# A nanobody against a Polyangia cupin domain-containing protein

The nanobody covers a surface of this Polyangia cupin domain-containing protein where strands bearing aromatic and acidic side chains meet helices, loops and a stretch near the C-terminus. All structures and outcomes here are computed predictions, and none is a measurement.

Target sequence: MTTDTKHLSAFTLARTYVHLSNLGGASAVDVDEHFWETLMQRDDLLEGRLLGLFHLEQDSDHCEMHPAGDEILILLSGAIDVVFHEADGDRVAQLRDFQTCIVPQGVWHRVRVQAPSQLIFITPGKGTETRPPSEDAA

Starting nanobody: QLQLVESGGGLVQAGGSMRLSCAASGSIINYLYGWHRQAPGKQRELVAAIKDEGTGYDDSVKGRFTISRDNTKNTVYLQMNSLKVEDTAVYYCARLALKFGPPVYWGQGTQVTVSS

The two are predicted to dock like this:
């Protein structure tokens, strides 16, 4: 998918994500019923950041860590807590409408959902790791 | 803590059919699930994925395998038709990341053996 910088077209983030290159470019990435097949094979999306939208109704059951850079989480509507798991203990950012947090590079985190939410993410994908949260709670 | 339990594997002759089931301990709605397989000496590979109504397939199984789900039973299925000897593998159910990162939760696997 290529975006022409001389053309302006509106799209909804629910159906089209944006890949942000390290050189300042942006391109649309269609999110259709075959998106997961495409994403599984798109190594080019690992470089830079992916900007997208999640509808969240329940807590994440895993933690994530992004070694390639900072992640930005923007809550459009609803209520979530972003739990940061750092060496000196957990921290919590409570997000409500239009509130935003930055997940620092290398910091393990997970999301709790307090109400159905629409969450924008801007995430550097390269090297992302995941783990279950219950191992830490025990 | 999400747990995934596969069932339905076994021995089948080439050309036959088999259905695998993956029972999740929680809701599967809005999560991406996939079936992976690992043949002897090979790396584990994703063969099919499903999120809500959207599905995707590896080319090697497209047209022969169908992934589906039952939200009321929190179960993901893999219907395998026209099975070939090269489909022989341990099949694993996993909850996949929606954007980046390896699957966090895996089942224990179920052996599928296709004999000529």
């Amino acid at each position: 998918m290529t975006t022409d910088t001389k053309h302006l077209s509106a799209f909804t983030l629910a159906r089209t994500y944006v890949h942000l290159s390290n050189l300042g470019g942006a391109s649309a990435v269609d999110v259709d019923e075959h998106f997961w097949e495409t994403l599984m094979q798109r190594d080019d999306l690992l470089e830079g950041r992916l900007l997208g939208l999640f509808h969240l109704e329940q807590d994440s059951d895993h933690c994530e860590m992004h070694p390639a850079g900072d992640e930005i989480l923007i809550l459009l509507s609803g209520a979530i807590d972003v739990v940061f798991h750092e060496a000196d203990g957990d921290r919590v950012a409570q997000l409500r409408d239009f509130q935003t947090c930055i997940v620092p590079q290398g910091v393990w985190h997970r999301v709790r959902v307090q109400a159905p939410s629409q969450l924008i993410f801007i995430t550097p994908g390269k090297g992302t790791e995941t783990r279950p949260p219950s191992e830490d709670a025990a | 803590q999400l747990q995934l339990v596969e069932s339905g594997g076994g021995l089948v002759q080439a050309g036959g059919s088999m259905r695998l089931s993956c029972a999740a301990s929680g809701s599967i709605i809005n999560y991406l699930y996939g079936w992976h397989r690992q043949a002897p000496g090979k790396q584990r590979e994703l063969v099919a994925a499903i999120k809500d109504e959207g599905t995707g397939y590896d080319d090697s199984v497209k047209g022969r395998f169908t992934i589906s789900r039952d939200n009321t039973k929190n179960t993901v299925y893999l219907q395998m038709n026209s099975l070939k000897v090269e489909d022989t593998a341990v099949y694993y159910c996993a909850r996949l990341a929606l954007k980046f990162g390896p699957p966090v939760y895996w089942g224990q696997g179920t052996q599928v053996t296709v004999s000529s």

Numbering runs sequentially along each chain, not by an antibody scheme. At the start, the binder's CDR3 lies across the target's strands and loops, while binder L32, L46 and K51 rest on the helix carrying target W36 and M40. Each mutant is made from the best design so far, called the parent.

## 1. K99W

The predicted interaction with the target suffers in the K99W mutant. In the parent, this CDR3 lysine lies against target F54, F121 and T123 and forms salt bridges with E64 and E71. Tryptophan cannot pair with those acids, a likely cause, though the mutant has no reliable pose to confirm it.

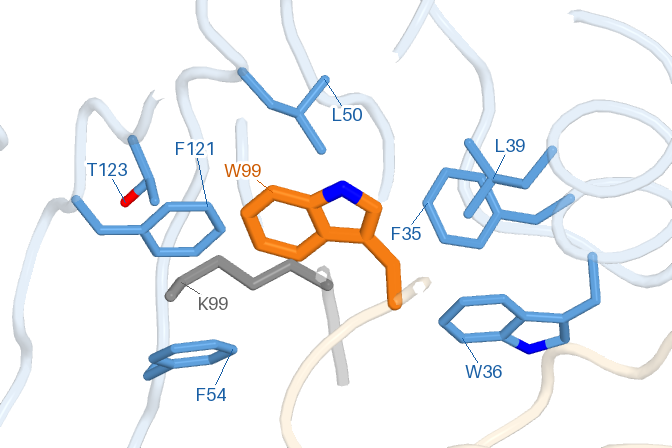
K99W, with the old side chain in gray, the new in orange, and target residues including W36, F54 and F121 in blue. Throughout, dashed lines are the polar contacts of just the one model drawn; the discussion ignores those that don't recur across predictions.

## 2. K99G and F100R

Consider K99G with F100R: relative to the parent, predicted affinity is sharply lowered. Glycine removes the lysine's salt bridges and packing, while arginine replaces a CDR3 ring nestled against target L46, L50, T123, G125 and T128. A charge probably suits those leucines poorly, but the mutant cannot be placed with confidence and the effects are not separable.

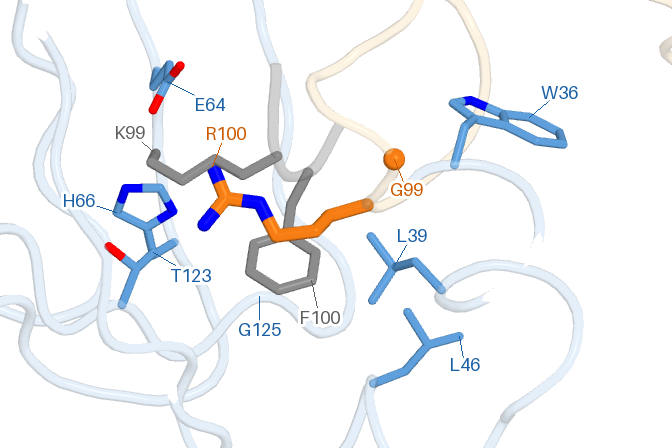
K99G and F100R, with target residues including L46, E64, T123 and G125.

## 3. Y31Q and G56R

The bottom line on Y31Q with G56R: predicted binding is essentially unaffected. In CDR1, position 31 trades a hydrogen bond to the backbone of target D59 for a glancing contact with target Q58. In CDR2, R56 packs against target E37, which glycine only grazed. E37 loses its salt bridge to binder K62 but also its unfavorable closeness to binder D59, so gains and losses may cancel. The parent stays.

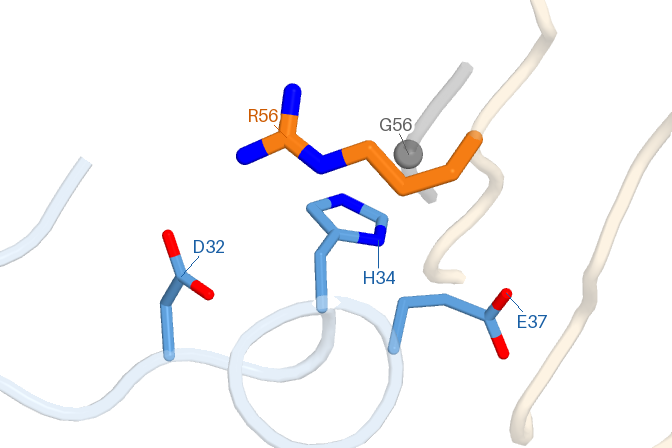
G56R, with target D32, H34 and E37.

## 4. A49Y and K99T

Following A49Y and K99T, the target is expected to be bound far worse than by the parent. A49 in CDR2 only brushes target M40, and the model is too uncertain to place the tyrosine. Threonine is short and uncharged, so losing the lysine's salt bridges probably contributes.

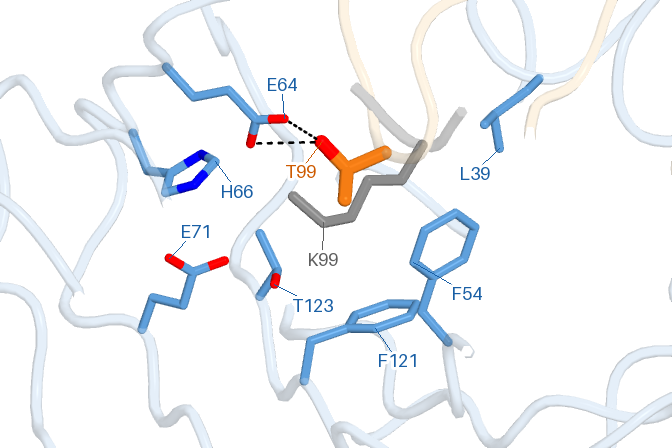
K99T, with target residues including F54, E64, E71 and F121.

## 5. G54S and V104T

Note that G54S with V104T is expected to weaken the complex. G54 in CDR2 hardly meets target E33 and W36, whereas V104 in CDR3 sits against target H62, T130, R131 and P132. Threonine swaps a methyl for a hydroxyl, which may suit that packed site less well, but no dependable pose shows which substitution is responsible.

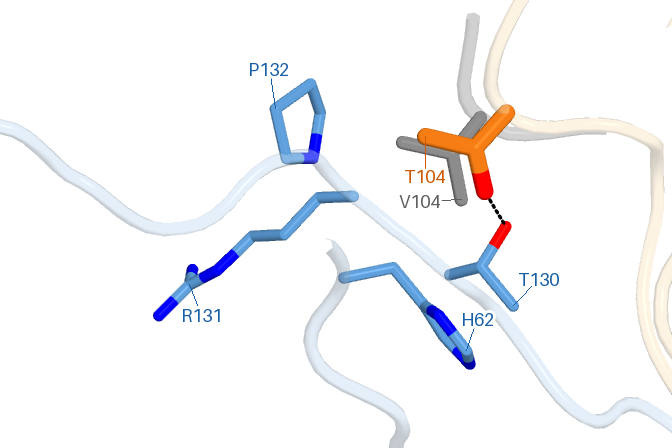
V104T, with target H62, T130, R131 and P132.

## 6. S27F and Y57E

Modelled binding strength for the S27F and Y57E mutant seems lower than for the parent. Both positions are peripheral: S27 in CDR1 skims target Q58, and Y57 in CDR2 skims target E37. A glutamate could be repelled by E37, but with the mutant's placement unresolved, the contacts do not explain the loss.

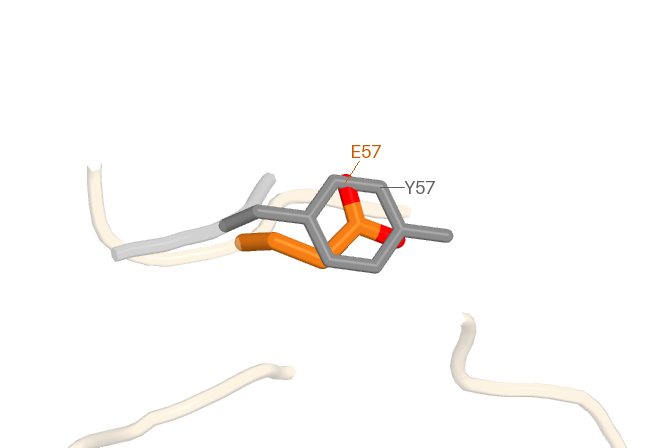
Y57E, with no target residue close enough to draw.

## 7. G54S and P102H

With G54S and P102H, the predicted interaction benefits, and this mutant becomes the parent. Binder S54 hydrogen-bonds to the backbone of target D32 and packs against E33. In CDR3, P102 lay against target E129; H102 instead meets T128 and T130 and hydrogen-bonds to the T128 backbone.

The backbone hydrogen bond to target T130 passes from binder position 102 to P103, and binder A97 gains contact with target H62. Binder K51, R95 and F100 lose contacts with target W36, H62 and T128, respectively. Either substitution could account for the gain.

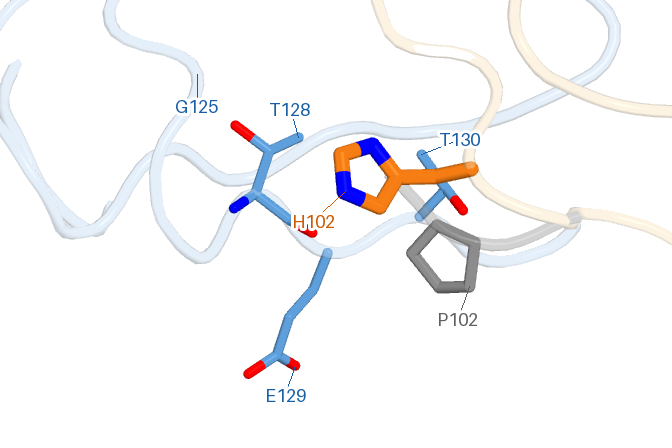
P102H, with target G125, T128, E129 and T130.

## 8. A97D and L98P

Consider A97D with L98P, both in CDR3: predicted affinity is lowered relative to the parent. D97 keeps little of alanine's contact with target H62. P98 retains leucine's contact with target F54 but not W36, and binder S54 stops packing against target E33. A charge at a packed site and a constrained backbone are both plausible costs.

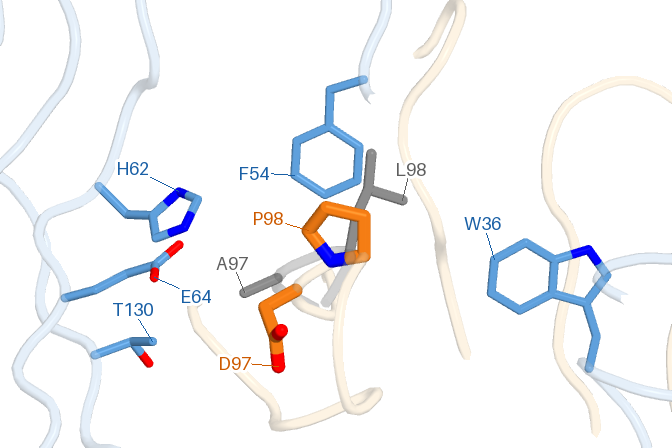
A97D and L98P, with target residues including W36, F54 and H62.

## 9. A97T and K99V

The bottom line on A97T with K99V: poorer predicted binding. V99 still touches target F54 and F121 but gives up the salt bridges and all contact with T123, suggesting that a hydrophobic side chain is not enough. T97 keeps target H62 and adds T130. Elsewhere, binder S54 gains a hydrogen bond to target W36, while binder H102 loses its bond to target T128.

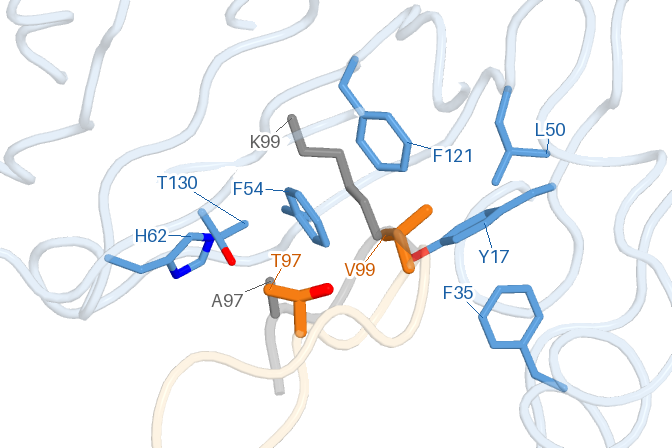
A97T and K99V, with target residues including F54, H62, F121 and T130.

## 10. I29S

Following I29S, the target is predicted to be bound about as well as by the parent. Neither side chain at this CDR1 position makes lasting contact with the target, which probably explains the indifference. The substitution is not kept.

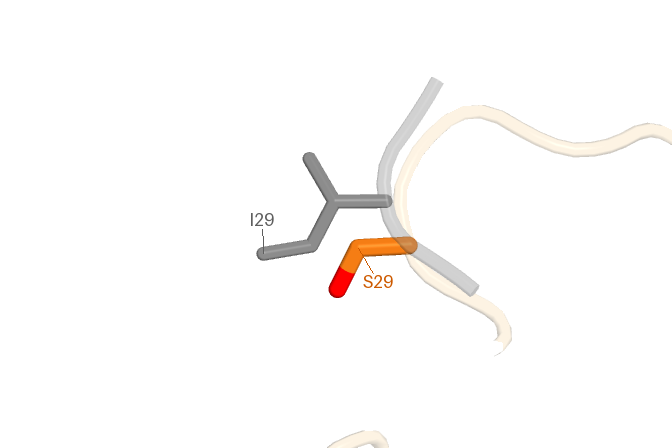
I29S, with no target residue near enough to show.

## 11. K99N

K99N is expected to weaken the complex. Asparagine hydrogen-bonds to target E64, but the salt bridges and the contacts with target F54, F121 and T123 disappear. Taken with the earlier mutants, this suggests that the site favors lysine's combination of a long aliphatic stem and a positive tip.

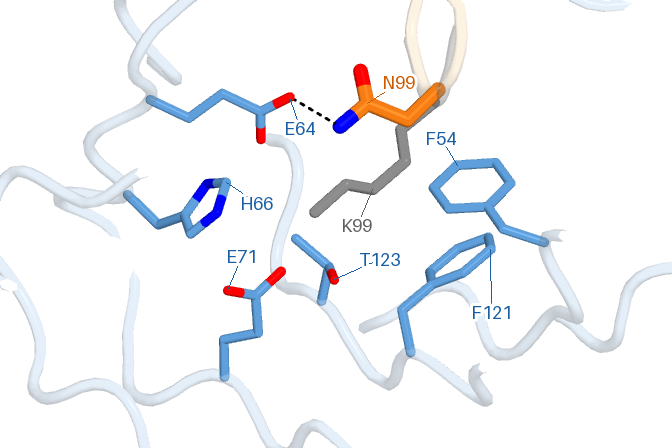
K99N, with target residues including F54, E64, E71 and T123.

## 12. H102F

Computed binding strength for the H102F mutant seems higher than for the parent, and the substitution is carried forward. Phenylalanine gives up histidine's hydrogen bond and its contact with target T130, stays against T128 and reaches target L46. Nonpolar packing on that leucine apparently outweighs the lost polar contact.

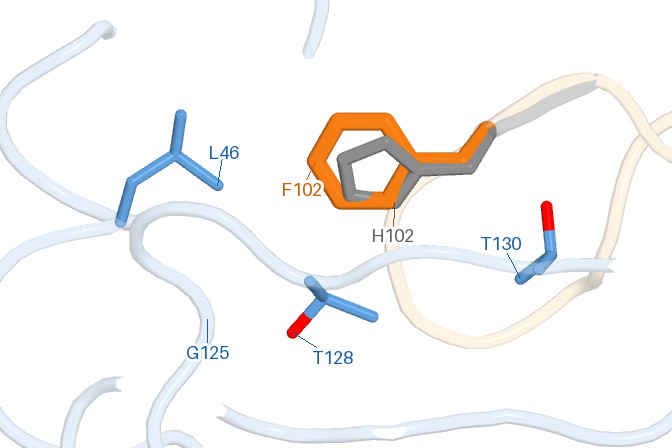
H102F, with target L46, G125, T128 and T130.

## 13. G56E

In the G56E mutant, the predicted interaction suffers. Glycine scarcely reaches target E37 and M40, whereas glutamate packs along E37 to M40 and hydrogen-bonds to the backbones of L39 and M40. Binder K51 also regains target W36. However, binder K62 loses its salt bridge to target E37, binder S54 its hydrogen bond to target E33, and binder A97 its packing on target H62. An acid beside E37 may disturb more than it adds.

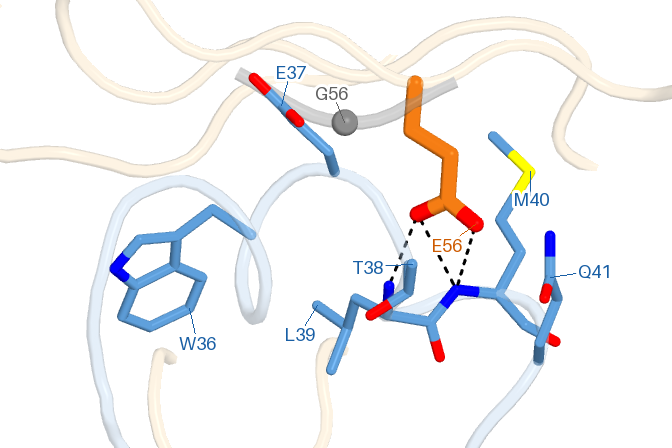
G56E, with target W36 through Q41.

## 14. P103L and Y105L

Consider P103L with Y105L: predicted affinity falls far below the parent's. In the parent's CDR3, the P103 backbone bonds to target T130, while Y105 bonds to the backbone of target D61 and rests on P132. The mutant yields no trustworthy pose. Losing proline's rigidity, tyrosine's ring or both may unseat this end of the loop.

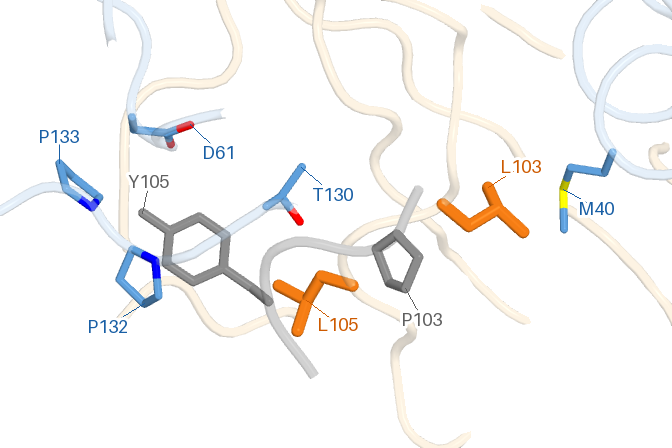
P103L and Y105L, with target residues including D61, T130 and P132.

## 15. L98D and F102K

The bottom line on L98D with F102K: improved predicted binding, making this mutant the parent. D98 lies against target F54, as leucine did. K102 leaves target L46, keeps T128, and adds packing and a backbone hydrogen bond with T130, while binder F100 regains target T128. Neither new charge forms a salt bridge, so a closer fit along this target loop may be the reason, although neither substitution is tested alone.

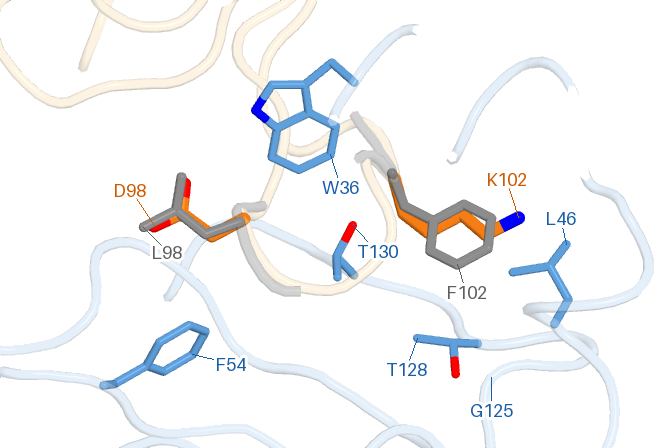
L98D and F102K, with target residues including L46, F54, T128 and T130.

## 16. Y105I

Following Y105I, the target is predicted to be bound far worse than by the parent. Tyrosine rests on target P132, which isoleucine hardly reaches. Binder V104 also loses P132, and binder K102 loses its packing and backbone bond with target T130. The aromatic ring appears to hold the neighboring segment in place.

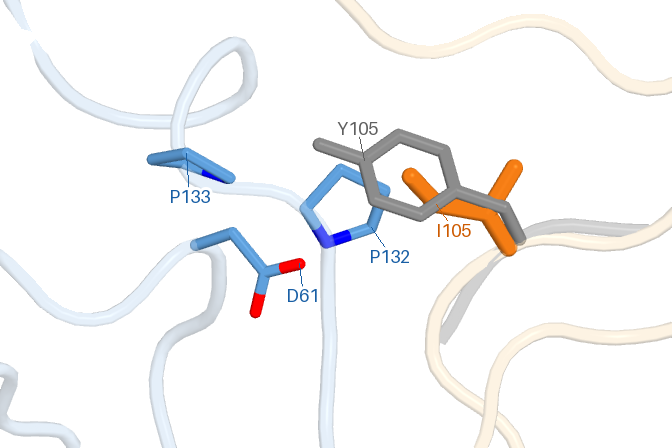
Y105I, with target D61, P132 and P133.

## 17. A97T

Note that A97T is expected to weaken the complex. Threonine meets target H62 and T130 just as alanine does, but binder K102 loses its backbone hydrogen bond to T130. The larger, branched side chain may nudge the two loops apart.

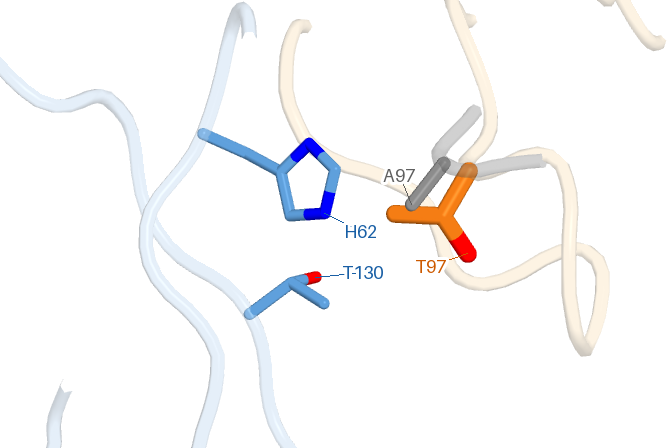
A97T, with target H62 and T130.

## The resulting design

The best design is mutant 15, which differs from the start by G54S, L98D and P102K. It is predicted to bind far better than the starting nanobody, with moderate confidence in the modelled interface.

Final nanobody: QLQLVESGGGLVQAGGSMRLSCAASGSIINYLYGWHRQAPGKQRELVAAIKDESTGYDDSVKGRFTISRDNTKNTVYLQMNSLKVEDTAVYYCARLADKFGKPVYWGQGTQVTVSS

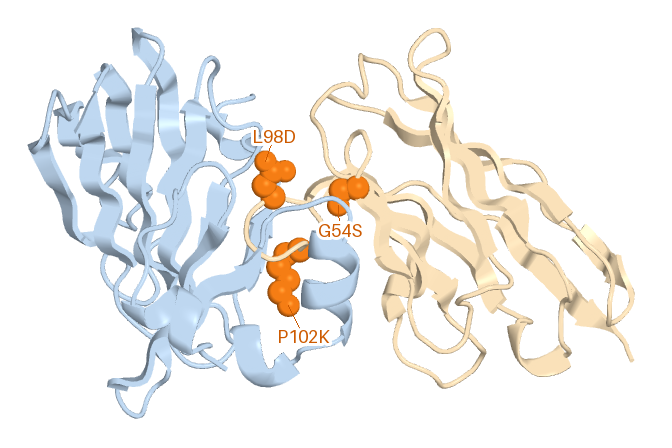
The whole final complex, with the target in pale blue, the binder in pale orange and the side chains that differ from the start as orange spheres.

## What the target wants

The predictions favor an interface carried by CDR3. Binder position 99 calls for lysine, which packs against target F54 and F121 and pairs with E64 and E71; every mutant replacing it fares worse. Position 105 favors tyrosine against target P132, and position 97 a small alanine beside target H62. Binder F100, P103 and V104 look worth keeping for their packing or backbone bonding, although each is changed only alongside another residue.

Binder position 102 offers room for variation: histidine, phenylalanine and lysine all appear in improved mutants, each lying against target T128. Binder S54 and D98 are favored only as members of pairs. The predictions argue against uncharged residues at 99, aliphatic ones at 105, extra bulk at 97, glutamate at 56, and changes that loosen the backbone pairing with target T130.